Minibinder design against an eL8/eL30/eS12/Gadd45 domain protein

The target is a ribosomal protein eL8/eL30/eS12/Gadd45 domain-containing protein, and the sequence used may be a single domain of it. The binding site combines a positively charged helix start, a second short helical stretch and an adjacent loop. The binder is a helical minibinder of 92 residues. All structures and binding effects here are model predictions, so experiments could show something different.

Target sequence: MTEDLRNALEEKKVILGSKRTLKYLKLGNVKKVIISSNAPESVKKDVEHYTKLTGIELETFDGTSKQLGIFCGKPFSISALAVVSK

Starting binder sequence: SMDEDIESVVEYLLDVLDDSEDELIEELRRALREPNPDSPAIIREIMRRLRKKMKSMDEEQRENARRIIRRLKRMLRRVLNGGGGGELDEDQ

Folding the sequences together gives this model.
Amino acid sequence: MTEDLRNALEEKKVILGSKRTLKYLKLGNVKKVIISSNAPESVKKDVEHYTKLTGIELETFDGTSKQLGIFCGKPFSISALAVVSK
Amino acid sequence: SMDEDIESVVEYLLDVLDDSEDELIEELRRALREPNPDSPAIIREIMRRLRKKMKSMDEEQRENARRIIRRLKRMLRRVLNGGGGGELDEDQ
């Protein structure tokens, strides 16, 4: 899980943020979605809905949105992110 | 690095601001990477729009926005000092 995300971050194949994650899910260019443990319920529901519809893998990061932001090296909290294929 | 910092700010803004703002955010990226006489106005306009958006945010979202505003303020100071910094007597 975390190794795959770290590799994707190094390859710049990650879309950060809940709005952009849902946008890219609807476009169909997403390999996997990762959400924080404390993601807002509305974000969780939308991400679960679209990942089921598209067959995209959904994983929960073992940490808060703050911890996920720190893991990604960003000065902001991240509730959801998308790993893209290309 | 400065380029990584610019990209983090841009990534945040692309997620938080409305899609209609995307063109202005791209202008911001260019204005920060290659400062020009319009750069201060572009940075100020982005900060104004983010502050407006903050009124509908929860506290965690506002905290994130405040961090980005602080980075934008530092970038604005750098751009303004670069444009007029040659006249300042800082090293004395």

On the target, Leu16 and Gly17 lead into a helix carrying Ser18, Lys19, Arg20 and Lys23. The site also includes Asn38, the helical Ser65 and Lys66, and the Lys74–Pro75–Phe76–Ser77 loop. The starting binder meets it with helix 1, the following loop, the start of helix 2, and helix 4. Each variant is made from the running best, initially the starting design, and compared with it.

1. S8Y/Y12K/E60Y ranks far worse than the starting design. The binder originally hydrogen-bonds to target Lys74 through Ser8 and to target Ser77 through Glu60, while its Tyr12 rests on target Phe76. The variant has no reliably predicted binding mode. Bulky rings replace two polar contacts and a positive charge replaces an aromatic one, so any of the three could be responsible.

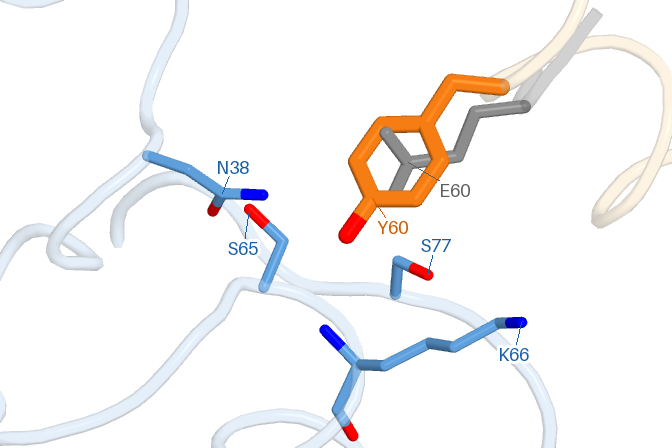
E60Y near target Asn38, Ser65, Lys66 and Ser77, with the variant overlaid on the earlier pose, the old side chain gray, the new one orange and target residues blue. Only one of the repeated predictions is pictured each time, with dashes for its possible hydrogen bonds; only those that persist from model to model count as bonds in the text.

2. E59A leaves predicted binding essentially unchanged. Binder position 59 lies in helix 4, and neither glutamate nor alanine makes lasting contact with the target, which probably explains the tolerance. The substitution is not kept.

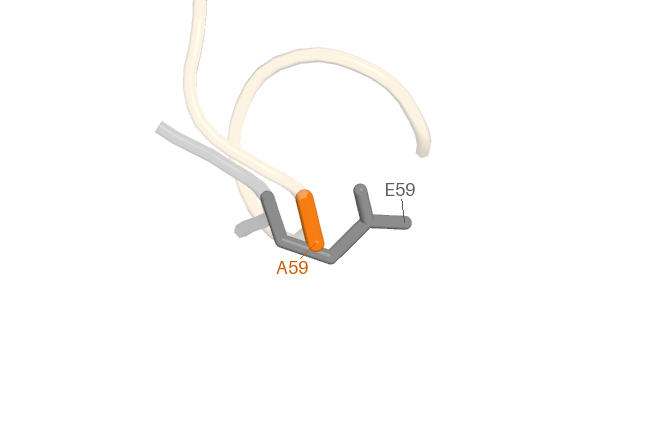
E59A, with no target residue near enough to draw.

3. S8L/Y12F/D15N is expected to be a much weaker binder, and the model cannot place it with confidence. In helix 1, the binder's Asp15 normally sits against target Gly17 and Arg20 and hydrogen-bonds to the backbone of target Ser18, Lys19 and Arg20. A carboxylate suits the exposed NH groups at a helix start, and neutral asparagine should cap them less well. Leu8 also lacks the hydroxyl for target Lys74, and Phe12 drops a hydroxyl too, so the cause is not isolated.

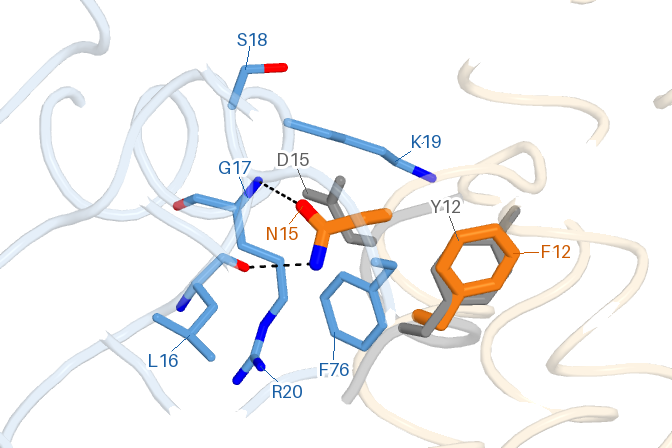
D15N and Y12F with target Leu16 through Arg20 and Phe76.

4. With E63D/N64D/I68N, predicted affinity is far lower. All three positions lie in binder helix 4, where Glu63 forms a salt bridge with target Lys66, Asn64 lies against target Phe76 and Ser77 and bonds to the latter's backbone, and Ile68 grazes target Pro75 and Phe76. No dependable pose emerges for the variant. Shorter reach, added charge and a lost hydrophobic side chain may all contribute.

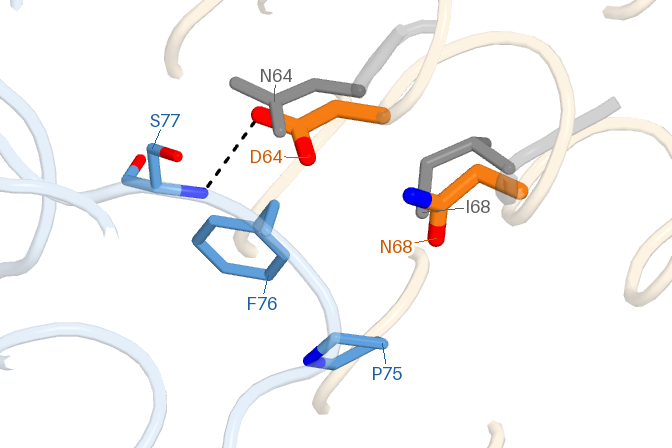
N64D and I68N beside target Pro75, Phe76 and Ser77.

5. D38S/R71L ranks higher and becomes the running best. Binder position 38, in helix 3, stays clear of the target. In helix 4, Arg71 rested against target Pro75, whereas Leu71 only brushes it, and the binder's Ser8 now packs against that proline. Removing a positive charge near a lysine-rich surface may help, but the two substitutions are not tested separately.

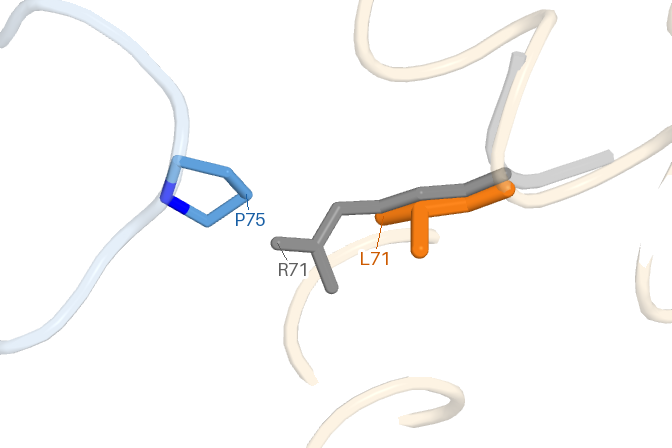
R71L next to target Pro75.

6. Predicted binding is improved by N64S alone, which is carried forward. The binder's Ser64 keeps the packing on target Phe76 and the hydrogen bond to the backbone of target Ser77, giving up only the packing against Ser77. The smaller side chain may fit this loop more comfortably while doing the same polar job.

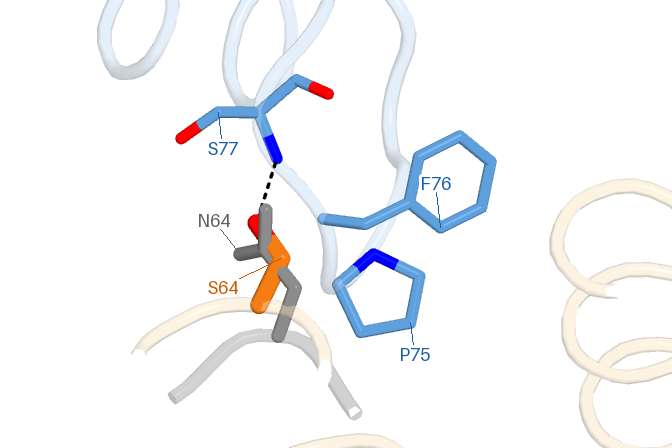
N64S facing target Pro75, Phe76 and Ser77.

7. Y12F/D22A/E59A ranks about level with the running best and is not adopted. The binder's Phe12 lies on target Phe76 as tyrosine did, suggesting that the hydroxyl is dispensable, and positions 22 and 59 remain out of contact. Binder Leu14 loses its backbone hydrogen bond to target Lys19, and binder Asp19 its salt bridge to target Lys23, at no evident net cost.

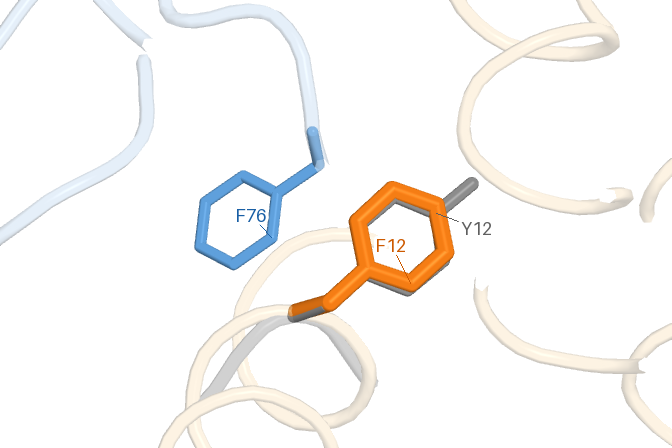
Y12F against target Phe76.

8. L14Q/D15R/E60M ranks far lower and yields no trustworthy pose. The substitutions replace the binder's Leu14, which packs against target Arg20, its capping Asp15, and its Glu60, which in the running best hydrogen-bonds to target Ser77 and the backbone of target Lys66. Arginine at 15 is a likely problem, since it brings positive charge to a positive helix start, though the other losses could matter too.

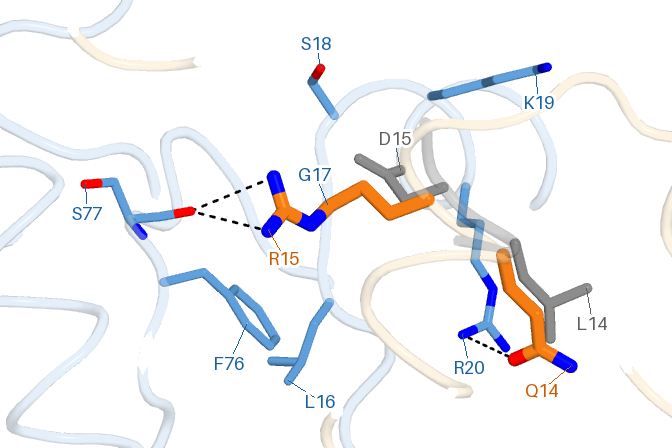
D15R and L14Q with target Leu16 through Arg20, Phe76 and Ser77.

9. E60F is expected to be a weaker binder. The binder's Glu60 reaches from helix 4 to hydrogen-bond with target Ser77 and the backbone of target Lys66, while Phe60 finds no stable contact. This single substitution suggests that the spot suits a polar acceptor better than an aromatic ring.

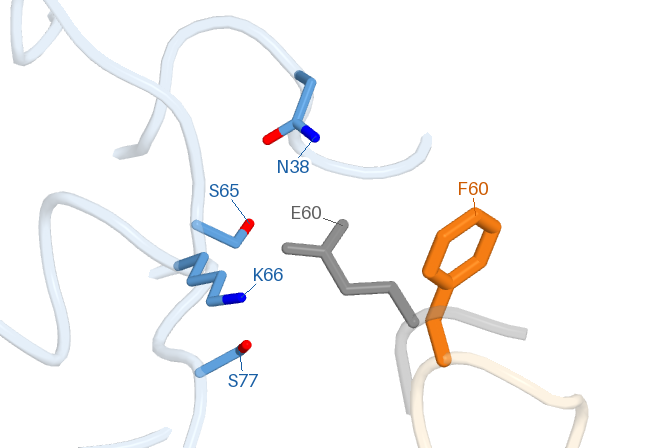
E60F near target Asn38, Ser65, Lys66 and Ser77.

10. For Y12W/L17A/D19N, predicted binding is sharply reduced. The binder's Trp12 still meets target Phe76, and Ala17, in the loop, retains the backbone hydrogen bond to target Lys19. In binder helix 2, however, Asn19 trades salt bridges with target Lys19 and Lys23 for a hydrogen bond to Lys19, and binder Glu60 loses its bond to target Ser77. The missing charge is a plausible cause, alongside the larger ring and smaller loop residue.

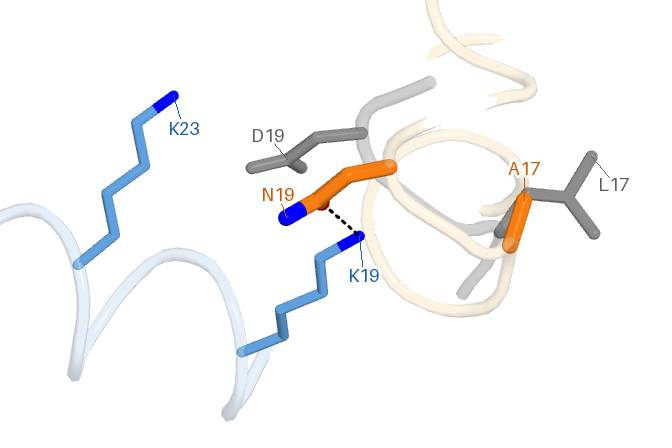
D19N and L17A beside target Lys19 and Lys23.

11. A65G makes no appreciable difference to predicted affinity and is left behind. Neither residue at this position in binder helix 4 engages the target. Glycine generally destabilizes helices, but no penalty shows here.

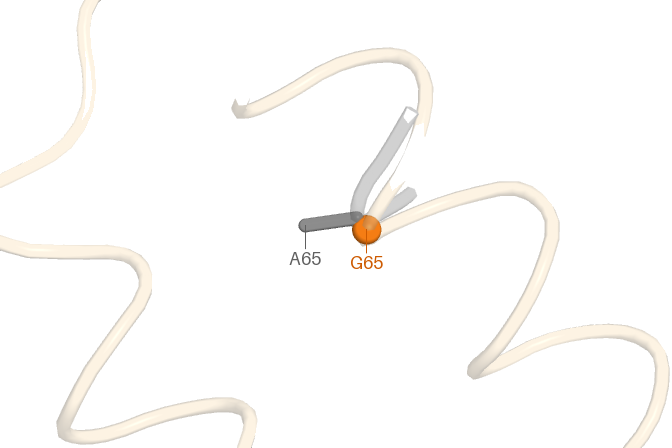
A65G, with no target residue within drawing range.

12. L14N/D58A/E60P ranks much worse. The binder's Asn14 preserves the backbone hydrogen bond to target Lys19 but loses leucine's packing on target Arg20. Binder Pro60 only skims target Ser77 and cannot make glutamate's hydrogen bonds, while loop position 58 has no contact either way. Losses at both ends of the interface probably add up.

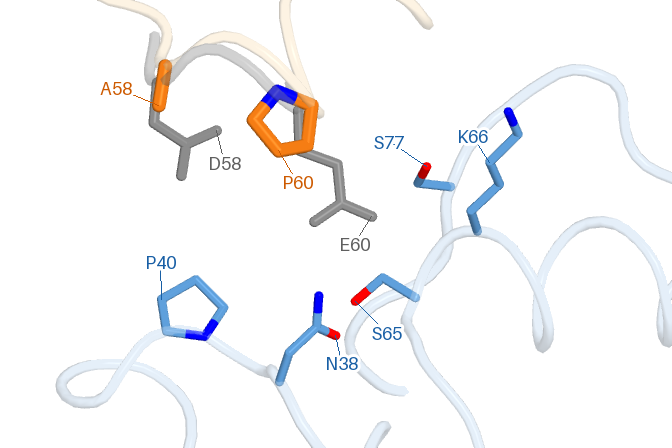
E60P and D58A near target Asn38, Pro40, Ser65, Lys66 and Ser77.

13. Predicted binding is roughly unchanged with S64N/R67N, so the running best stays. The binder's restored Asn64 regains packing on target Ser77 and adds another hydrogen bond to it. Binder Asn67 bonds to the backbone of target Pro75, which arginine hardly reached. Because serine outranked asparagine at 64 earlier, a gain at 67 may be offsetting a loss there.

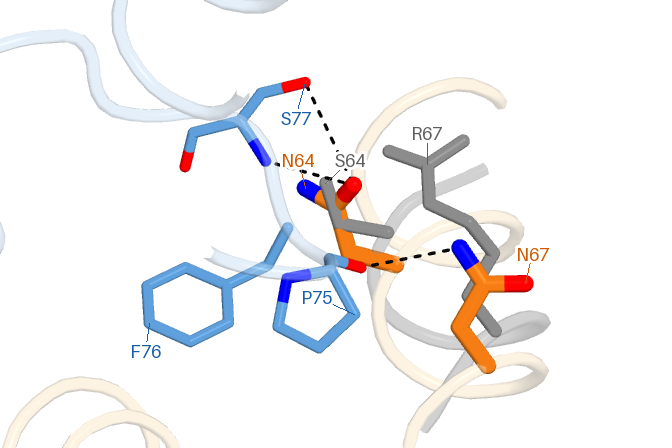
S64N and R67N alongside target Pro75, Phe76 and Ser77.

14. S8D ranks about the same and is not retained. The binder's Asp8 turns the hydrogen bond with target Lys74 into a salt bridge and still packs on target Pro75. Binder Glu60 meanwhile loses its hydrogen bond to target Ser77, so the changes may cancel.

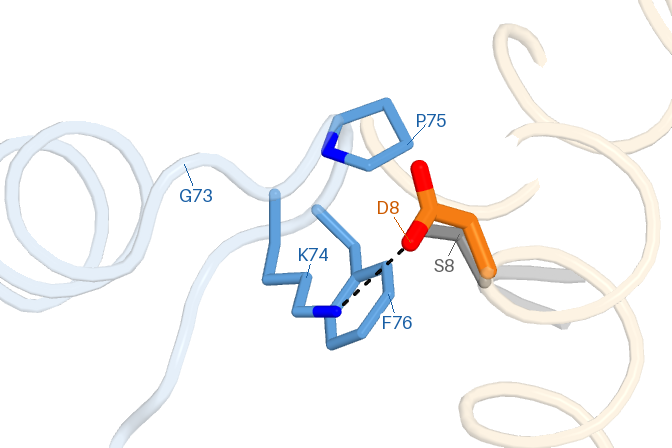
S8D with target Gly73, Lys74, Pro75 and Phe76.

15. Y12F/Q61N/R67N is expected to be a stronger binder, and all three substitutions enter the running best. The binder's Phe12 maintains the aromatic contact with target Phe76, and position 61 in helix 4 remains away from the target. Binder Asn67 again hydrogen-bonds to the backbone of target Pro75, now with Ser64 present. That bond and the removal of a positive charge offer a reasonable explanation, although no variant tests R67N alone.

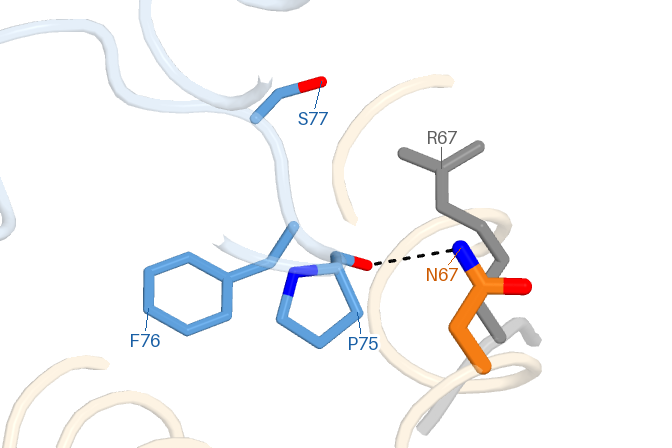
R67N near target Pro75, Phe76 and Ser77.

16. S64D/L71I lowers predicted affinity. The binder's Asp64 keeps serine's contacts with target Phe76 and Ser77, and Ile71 touches target Pro75 as lightly as leucine did. The losses are nearby, in the salt bridge from binder Glu63 to target Lys66 and the bond from binder Asn67 to target Pro75. Either substitution might shift how helix 4 sits.

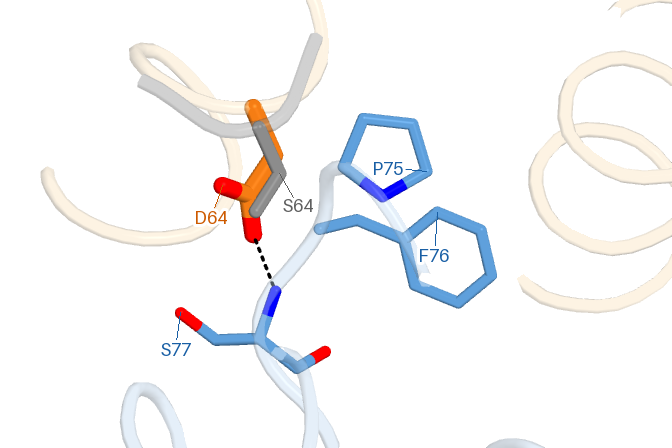
S64D beside target Pro75, Phe76 and Ser77.

17. Predicted binding is greatly reduced by F12A/D15T, and the pose becomes uncertain. Binder Ala12 has no ring to lay on target Phe76, and Thr15 has no carboxylate for the backbone of target Ser18, Lys19 and Arg20. Two apparent anchors in helix 1 go together, so their contributions cannot be separated.

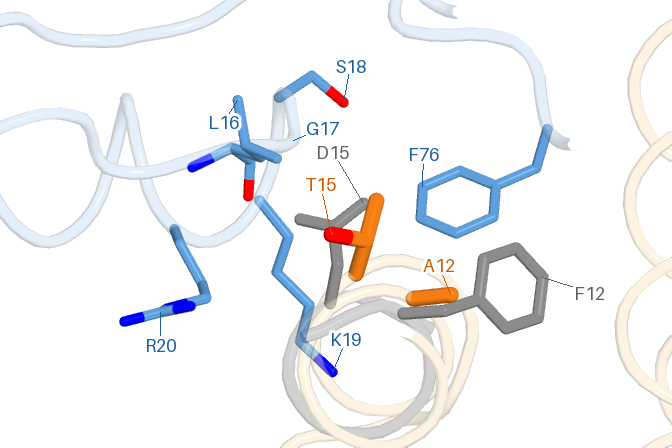
D15T and F12A with target Leu16 through Arg20 and Phe76.

18. I42L/A65G ranks neither higher nor lower and is not carried forward. These positions in binder helices 3 and 4 have no persistent target contact before or after. Binder Ser8 loses its hydrogen bond to target Lys74, suggesting that this bond contributes little.

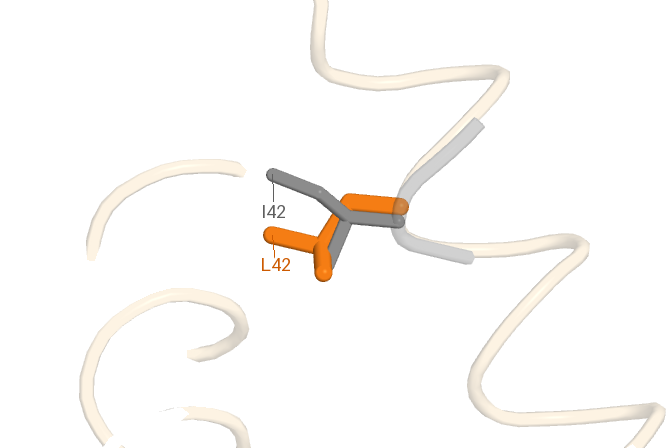
I42L, with no target residue close enough to appear.

19. D18F/E63W ranks lower. In the binder's loop, Phe18 packs on target Lys19 and Lys23, where aspartate only grazed Lys19. Binder Trp63 lies against target Lys66 and Phe76 in place of the Lys66 salt bridge. Target Lys19 loses its bonds to binder Leu14, Leu17 and Asp19, and binder Lys53 comes close to it. The added packing apparently fails to repay the lost polar contacts and the likely repulsion.

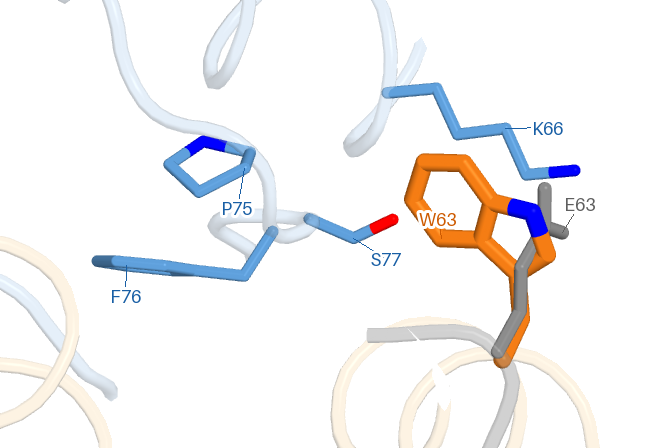
E63W with target Lys66, Pro75, Phe76 and Ser77.

The overall best is variant 15, carrying Y12F/D38S/Q61N/N64S/R67N/R71L relative to the start. It ranks far higher than the starting design, and its interface is predicted with confidence.

Final binder sequence: SMDEDIESVVEFLLDVLDDSEDELIEELRRALREPNPSSPAIIREIMRRLRKKMKSMDEENRESARNIIRLLKRMLRRVLNGGGGGELDEDQ

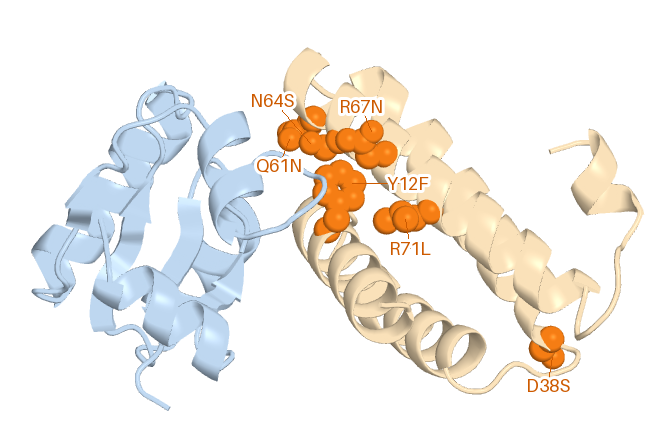
The final complex, with the target pale blue, the binder pale orange and side chains that differ from the start as orange spheres.

The predictions favor a binder that meets this target's positive surface with acidic side chains. Binder Asp15 caps the helix start at target Ser18–Arg20, and every variant replacing it ranks far worse, though always with other substitutions present. Binder Asp19 pairs with target Lys19 and Lys23, Glu11 with Lys74, and Glu63 with Lys66, while Glu60 supplies a polar partner for Ser77.

Around the target's Pro75–Ser77 loop, the predictions favor phenylalanine or tyrosine at binder position 12 and compact, neutral hydrogen-bonding residues in helix 4, namely Ser64 and probably Asn67. Binder Leu14 provides packing on target Arg20, and position 8 accepts serine or aspartate. The results argue against neutralizing the interface acids, swapping them for aromatic rings, or bringing positive charge near the target's lysines and arginine. Extra contacts alone do not ensure higher predicted affinity.